# Fitting a nanobody to a DUF4258 protein

How can a binder hold a surface that mixes acids, bases and oily side chains? Burying a hydrophobic patch pays only if the shapes fit and nearby polar groups find partners. That is the problem posed by the helices, strands and loops of this site on a DUF4258 domain-containing protein from Bacillaceae.

Target sequence: MKERERGRLRNDHMKAYWEKEMEAIREVVLSGENILSSHIINQMNKRNISVQEVAATLLNGKIVEGYDIGDYSGYRNPNIFRTVVCELRENYYVIVGLALSYSGSTIKIENFNTVYSRNNFTKKIQCLISY

Starting nanobody: QVQLVESGGGLVQPGRSLRLSCAASGYSLEFRIMAWYRQAPGKQRELVASIFIDGSTKYADSVKGRFTISRDNGKNTVYLQMNSLKPEDTAVYYCNVRYRDYWGQGTQVTVSS

Predicted structure:
Amino acid sequence: MKERERGRLRNDHMKAYWEKEMEAIREVVLSGENILSSHIINQMNKRNISVQEVAATLLNGKIVEGYDIGDYSGYRNPNIFRTVVCELRENYYVIVGLALSYSGSTIKIENFNTVYSRNNFTKKIQCLISY
Amino acid sequence: QVQLVESGGGLVQPGRSLRLSCAASGYSLEFRIMAWYRQAPGKQRELVASIFIDGSTKYADSVKGRFTISRDNGKNTVYLQMNSLKPEDTAVYYCNVRYRDYWGQGTQVTVSS
């Protein structure tokens, strides 16, 4: 089984270090620091997603997918990637793709790679975020 | 660290009502999606009700129309009003922040003649 395929199987369960990363992300949100660029805000407006929805997703959500540097040949981002998902109301999901970096033990949000929403997530994705 | 304490359980007859409370300390629930779960002996823990940040709610089919989740951010407390109780509702009830693997001790609800 290829490393990427085994990574998908590993992503069926939340990894322990993703919980630590998720806690660090939540602390950034709680600090009130403005981490959104005008570029990603424009994309959010085109997709009708508010800053409040993104903040709520990061505060309440779960990392469901991630790639580290070098996980596959097409990945050129100098940072690690994480997908955060949250059901913000019944059958309404917001998905945030983040680039993260480590400075020692400190985790920094470098960029918002994508922000989008979905209604009635596929059964597979819904199972990954349900408790 | 969030500490959640459930209370209000007990032994009641079918058709009666109970109100469960979930008090949080060490953390504010205002910006959190909260839920009630239950677990009967030998069964998996199941989601009973959720309350979202915008105040909207979601219920398991087995409790719709009988149970109501609510919150009081001023008291940092989440509630579950349980009406028309049935023996099948017998379980330990837990409140929790959605998507977190931290659980309190729960409160026992027993519905029996």

Every structure and outcome here is a computer prediction of the interface, and none comes from the lab. Numbering runs sequentially along each chain, without an antibody scheme. All substitutions are in the binder, and each mutant is made from and compared with the incumbent, the best design so far.

In the starting model, the binder's CDR1 loop lies against target Leu59 and Asn60, CDR2 covers target Glu87 to Glu90, and CDR3 reaches target Arg26, Gly61 and Glu87.

## Tyr27 to Phe, Ile33 to Phe, Phe52 to Tyr

Problem: Are these substitutions bad news for predicted binding?

Solution: Yes, very bad news, and the model finds no reliable pose. Tyr27 has no steady contact to lose, but Ile33 rests on target Asn60 and Leu88, and Phe52 covers target Glu87 to Glu90. A ring at 33 or a hydroxyl at 52 may crowd these contacts.

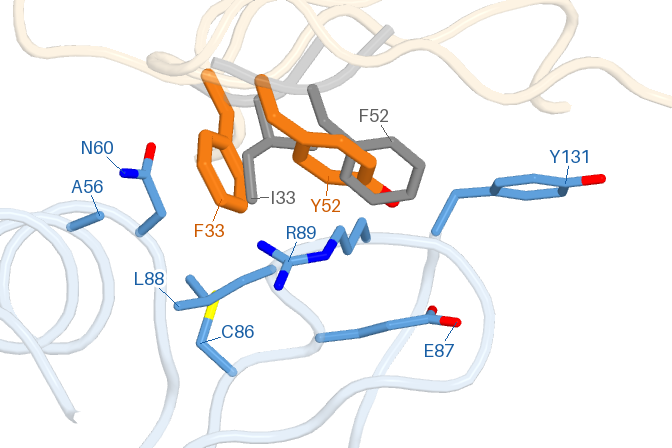
Phe52 to Tyr and Ile33 to Phe near target Asn60 and Leu88, with old side chains gray, new ones orange and target residues blue. The close-ups each come from a single predicted structure, whose polar contacts are dashed; some don't hold up in repeat predictions, and the text doesn't count them.

## Ile33 to Val, Ile53 to Tyr, Tyr99 to Arg

Problem: Would this set tighten or loosen the modelled grip?

Solution: Loosen it greatly, leaving no dependable placement. Valine shortens the side chain at 33, and tyrosine adds bulk where Ile53 meets target Ala56. Arg99 puts a positive charge where a ring lies beside target Lys62. Any of these could be responsible.

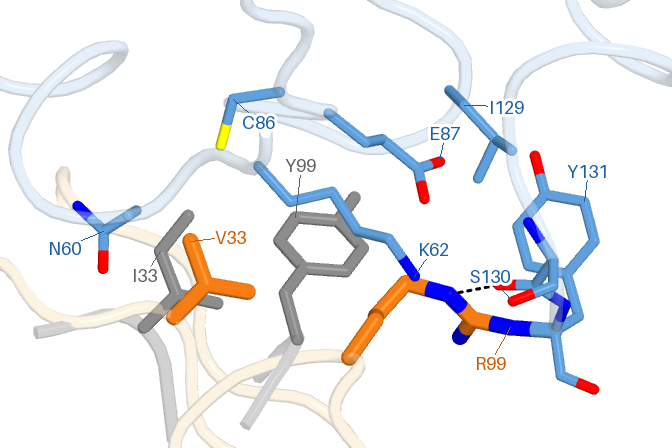
Tyr99 to Arg and Ile33 to Val near target Asn60, Lys62 and Glu87.

## Phe52 to Val, Lys58 to Arg, Arg98 to Asn

Problem: Do these changes hurt or help predicted binding?

Solution: They hurt badly, and the complex becomes uncertain. In the incumbent, Lys58 and Arg98 both form salt bridges with target Glu87. Arg58 retains the charge, but Asn98 gives it up, and Val52 offers far less surface than a ring.

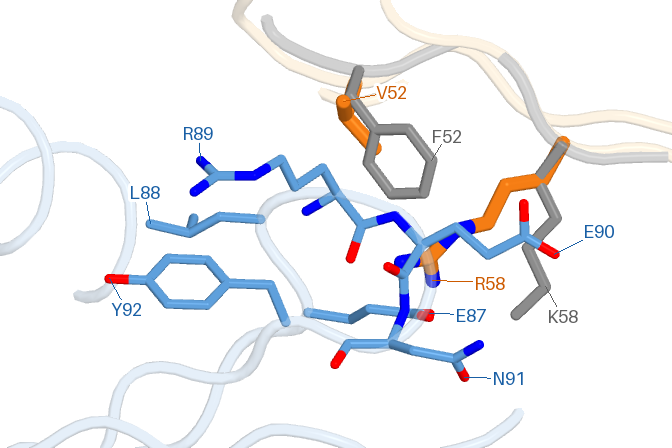
Phe52 to Val and Lys58 to Arg, overlaid on the earlier pose, beside target Glu87 to Glu90.

## Ile33 to Thr, Ser56 to Gln, Lys58 to Arg

Problem: Does this combination weaken computed binding?

Solution: Yes, severely, with no trustworthy pose. Ser56 only grazes target Arg89, and position 58 stays positive. A plausible suspect is threonine, which is smaller and more polar than the isoleucine lying against target Leu88.

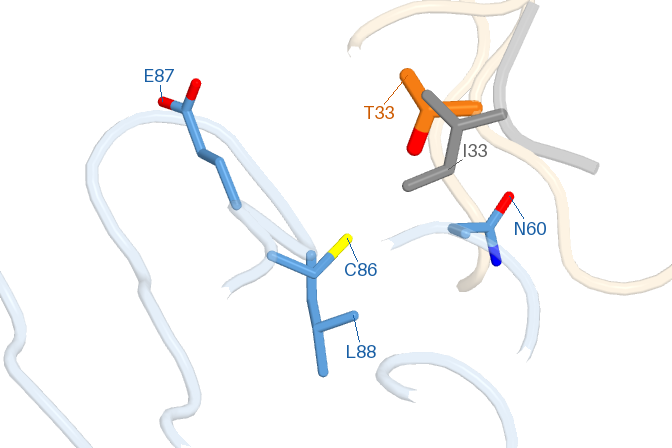
Ile33 to Thr near target Asn60 and Leu88.

## Tyr27 to Phe, Ile53 to Pro, Arg100 to Met

Problem: Does this mutant leave predicted binding unchanged?

Solution: No, it falls sharply, and the model cannot settle on a pose. Met100 removes a positive charge close to target Arg26, which ought to be welcome. Proline may distort CDR2 where Ile53 meets target Ala56, though its effect is not isolated.

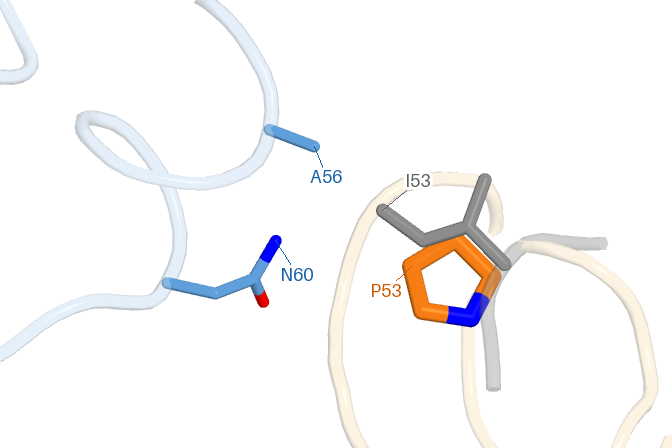
Ile53 to Pro near target Ala56 and Asn60.

## Arg32 to Phe, Phe52 to Leu, Ser56 to Gln

Problem: Is there any predicted penalty from these substitutions?

Solution: Yes, a large one, and no convincing complex emerges. Replacing Arg32 removes a like charge near target Arg26, but also a side chain that hydrogen-bonds to the backbone of target Leu59. Leu52 stays hydrophobic, yet may cover target Glu87 to Glu90 less well than a flat ring.

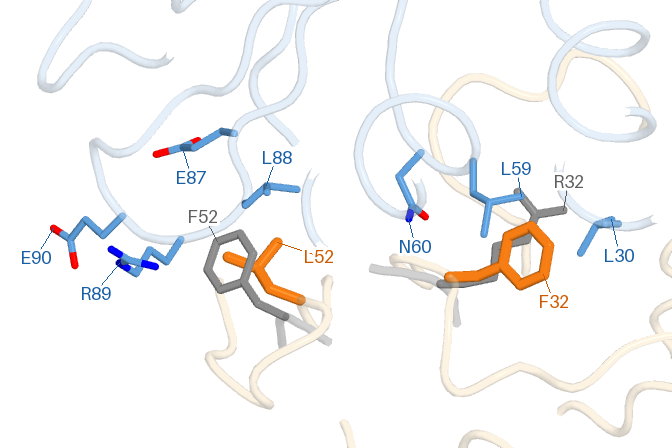
Arg32 to Phe and Phe52 to Leu near target Leu59 and Glu87 to Glu90.

## Arg32 to Tyr, Arg100 to His, Tyr102 to Lys

Problem: Is this trio bad news for modelled binding?

Solution: No, it is good news, and this mutant becomes the incumbent. Both arginines sit near target Arg26, so replacing them probably eases repulsion. Tyr32 stays against target Leu59 without the old hydrogen bond, and His100 now rests on Arg26 itself. Lys102 brushes target Glu23, where tyrosine makes no steady contact. The credit belongs to the set.

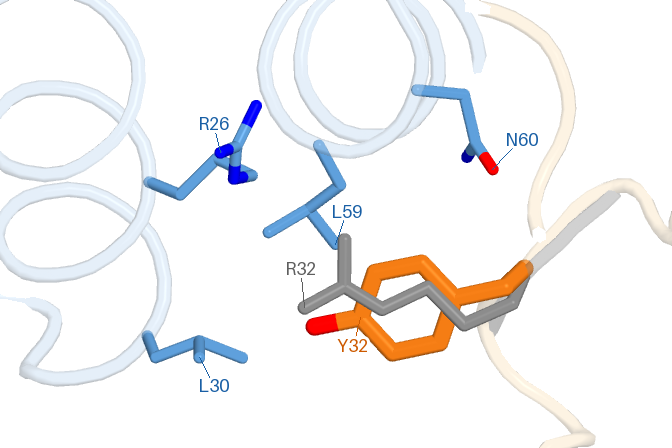
Arg32 to Tyr near target Arg26, Leu30 and Leu59.

## Phe31 to Arg, Tyr32 to Gly, Thr57 to Asn

Problem: Would these changes tighten or loosen the predicted hold?

Solution: Loosen it. Position 31 keeps its backbone hydrogen bond to target Asn60, and 57 still only skims target Glu90. Gly32, however, gives up the packing on target Leu59 and just grazes Asn60. Lost bulk and a floppier loop may explain the decline, as may the new charge at 31.

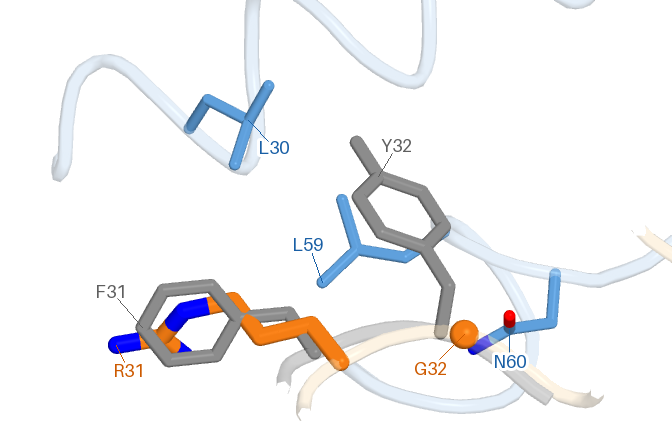
Phe31 to Arg and Tyr32 to Gly near target Leu30, Leu59 and Asn60.

## Ile33 to Val, Phe52 to Met, Tyr99 to Leu

Problem: Does this set hurt or help computed binding?

Solution: It hurts greatly, leaving the pose unresolved. All the replacements are hydrophobic, but they reshape both contacts on target Leu88 and remove Tyr99's hydrogen bond to the backbone of target Glu87. Oily character alone seems insufficient.

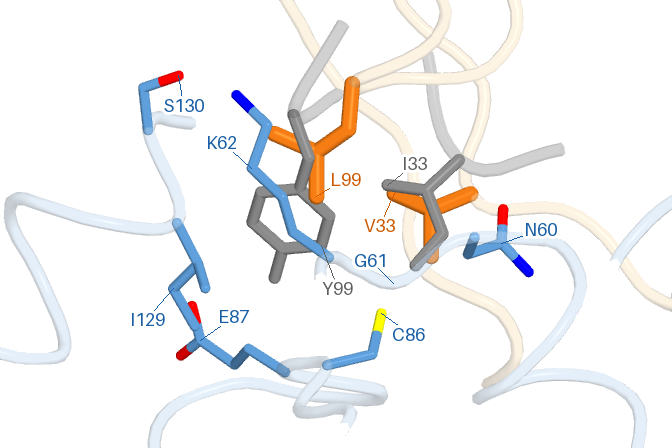
Tyr99 to Leu and Ile33 to Val near target Asn60, Gly61 and Glu87.

## Tyr99 to Asn

Problem: Does this substitution weaken predicted binding?

Solution: No, it strengthens it, and Asn99 is carried forward. Tyrosine spreads over target Asn60, Gly61, Cys86 and Ile129 and bonds to the backbone of Glu87. Asparagine instead hydrogen-bonds to the backbone of target Asn60 and nestles against Gly61 and Lys62. A compact amide appears to suit this turn better than a broad ring.

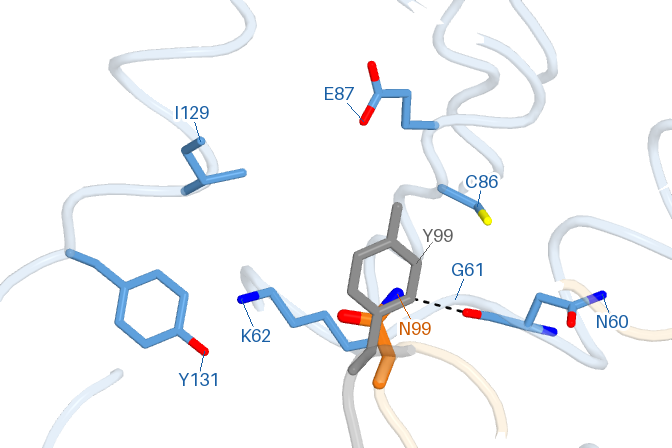
Tyr99 to Asn near target Asn60, Gly61, Lys62 and Glu87.

## Ile33 to Val, Phe52 to Asn, Asp54 to Gly

Problem: Is modelled binding unchanged in this mutant?

Solution: No, it drops steeply, with no reliable docking. Asp54 has only a glancing contact with target Arg89. The likelier cost is shrinking both side chains that rest on target Leu88 while making one of them polar.

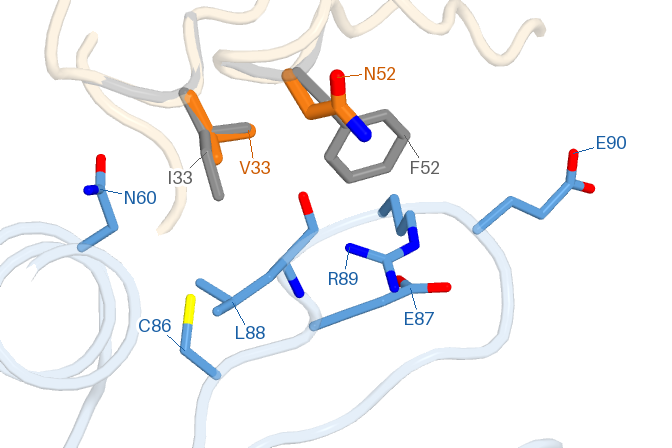
Ile33 to Val and Phe52 to Asn, overlaid on the earlier pose, near target Asn60 and Leu88.

## Ile33 to Gln, Phe52 to Trp, Asn99 to Ser

Problem: Any computed binding penalty from this combination?

Solution: Yes, a heavy one. Gln33 and Trp52 both gain hydrogen bonds to the backbone of target Glu87, but Gln33 no longer packs on Leu88. Ser99 loses the bond to target Asn60, and binder Lys58 shifts its salt bridge from target Glu87 to Glu90. The new bonds apparently cannot make up for the lost fit.

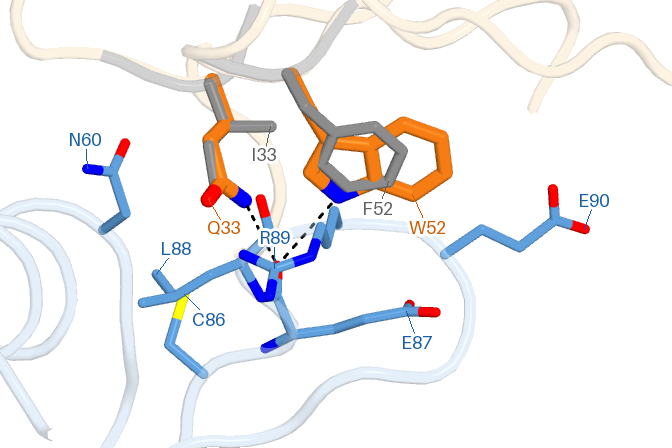
Phe52 to Trp and Ile33 to Gln near target Asn60, Glu87 and Leu88.

## Ile33 to Trp

Problem: Is tryptophan here bad news for predicted binding?

Solution: Yes, very bad news: this change alone leaves no credible pose. Ile33 fits against target Asn60 and Leu88 while its backbone bonds to Asn60. The bulky indole probably cannot be accommodated there.

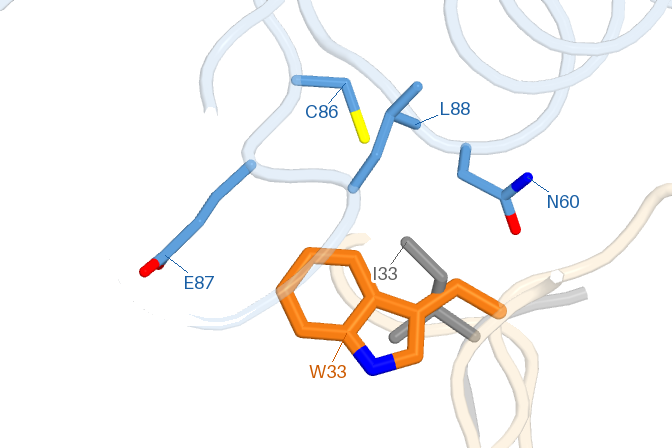
Ile33 to Trp near target Asn60, Cys86, Glu87 and Leu88.

## Phe52 to Trp, Asp54 to Glu, Thr57 to Arg

Problem: Would this set tighten or loosen the modelled grip?

Solution: Probably neither, so the incumbent stays. Trp52 preserves the ring's packing and bonds to the backbone of target Glu87, while binder Lys58 again switches to target Glu90. Glu54 lies against target Arg89, and Arg57 finds no steady partner. Tryptophan is tolerated here, which points to Gln33 or Ser99 in the earlier Trp52 mutant's decline.

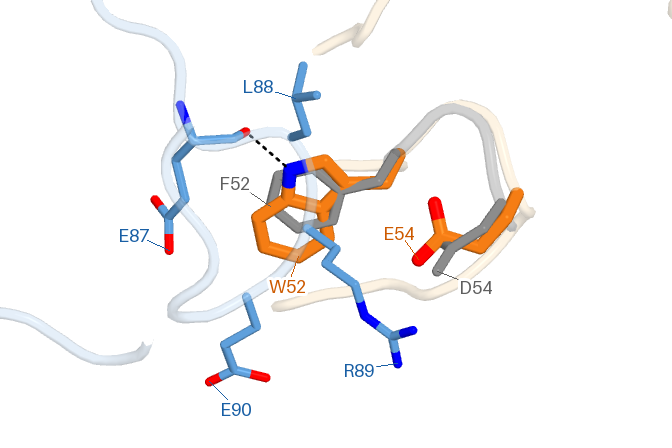
Phe52 to Trp and Asp54 to Glu beside target Glu87 to Glu90.

## Asp101 to Asn

Problem: Does this swap hurt or help predicted binding?

Solution: Neither, and it is not adopted. Asp101 sits near the like charge of target Glu19, whereas neutral asparagine touches that residue and hydrogen-bonds to it. The chemistry looks better, and the contacts do not explain the lack of gain.

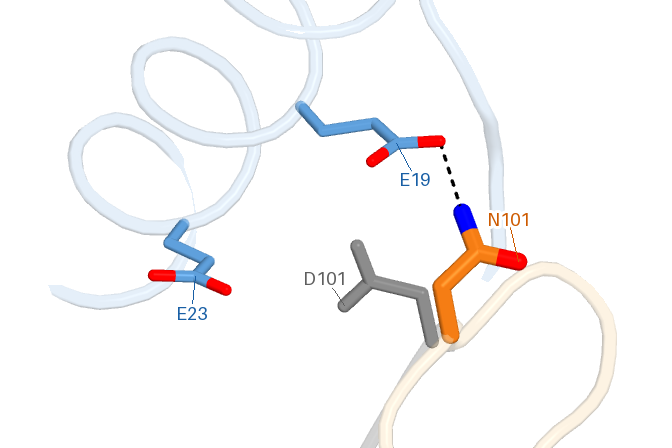
Asp101 to Asn near target Glu19 and Glu23.

## Tyr32 to Phe

Problem: Does dropping this hydroxyl weaken computed binding?

Solution: No, binding looks unaffected, and Tyr32 stays. Phe32 touches target Leu59 and Asn60 only lightly, while binder Tyr27 settles onto target Leu30, perhaps in compensation. The hydroxyl appears dispensable.

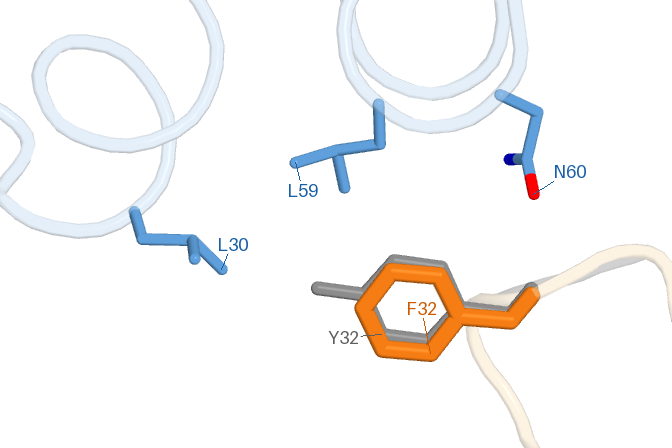
Tyr32 to Phe near target Leu30, Leu59 and Asn60.

## Ser28 to Pro, Phe31 to Leu, Asp101 to Asn

Problem: Do these substitutions leave predicted binding unchanged?

Solution: No, it rises, and all are kept. Asn101 again bonds to target Glu19, Leu31 retains the backbone bond to target Asn60, and position 28 still has no steady contact. Binder Tyr27 gains packing on target Leu30 as Tyr32 loses it on Leu59. Since Asn101 alone makes little difference, the CDR1 changes probably contribute, perhaps by stiffening or reshaping the loop.

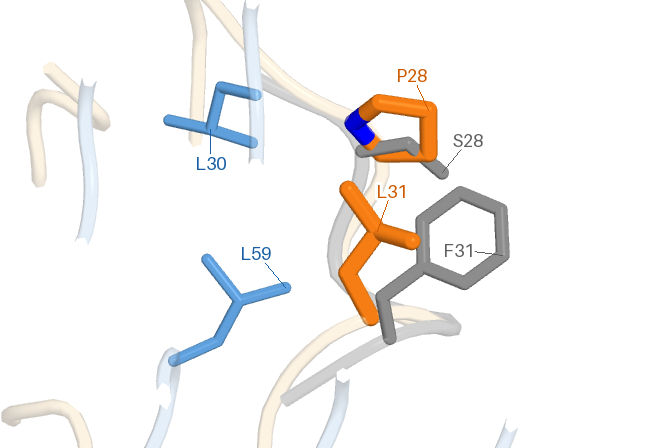
Phe31 to Leu and Ser28 to Pro near target Leu30 and Leu59.

## What this target wants

That last mutant is the best overall, with a confidently modelled interface and far better predicted binding than the start. It carries Pro28, Leu31, Tyr32, Asn99, His100, Asn101 and Lys102.

Final nanobody: QVQLVESGGGLVQPGRSLRLSCAASGYPLELYIMAWYRQAPGKQRELVASIFIDGSTKYADSVKGRFTISRDNGKNTVYLQMNSLKPEDTAVYYCNVRNHNKWGQGTQVTVSS

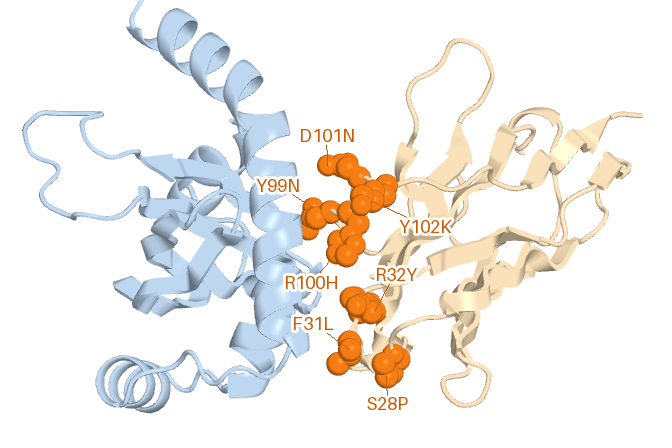
The final complex, with the target pale blue, the binder pale orange and side chains that differ from the start as orange spheres.

The predictions favor a close-fitting core: binder Ile33 against target Asn60 and Leu88, and an aromatic ring at 52, phenylalanine or tryptophan, over target Glu87 to Glu90. Target Asn60 anchors the backbones of binder residues 31 and 33, and its own backbone suits the small amide of Asn99.

Around this core, the predictions favor complementary charges and hydrogen bonds. Binder Lys58 and Arg98 pair with target Glu87, and Lys102 with Glu23. Binder His100 bonds to target Arg26 and the backbone of Leu59, Asn101 to Glu19, and framework Gln1 to Glu27. Binder Tyr27 adds packing on target Leu30, and either tyrosine or phenylalanine serves at 32.

The models argue against arginines near target Arg26, glycine at 32, non-aromatic residues at 52 and any replacement tried for Ile33. Of these warnings, only tryptophan at 33 is tested alone, and the rest are inferred from combined substitutions.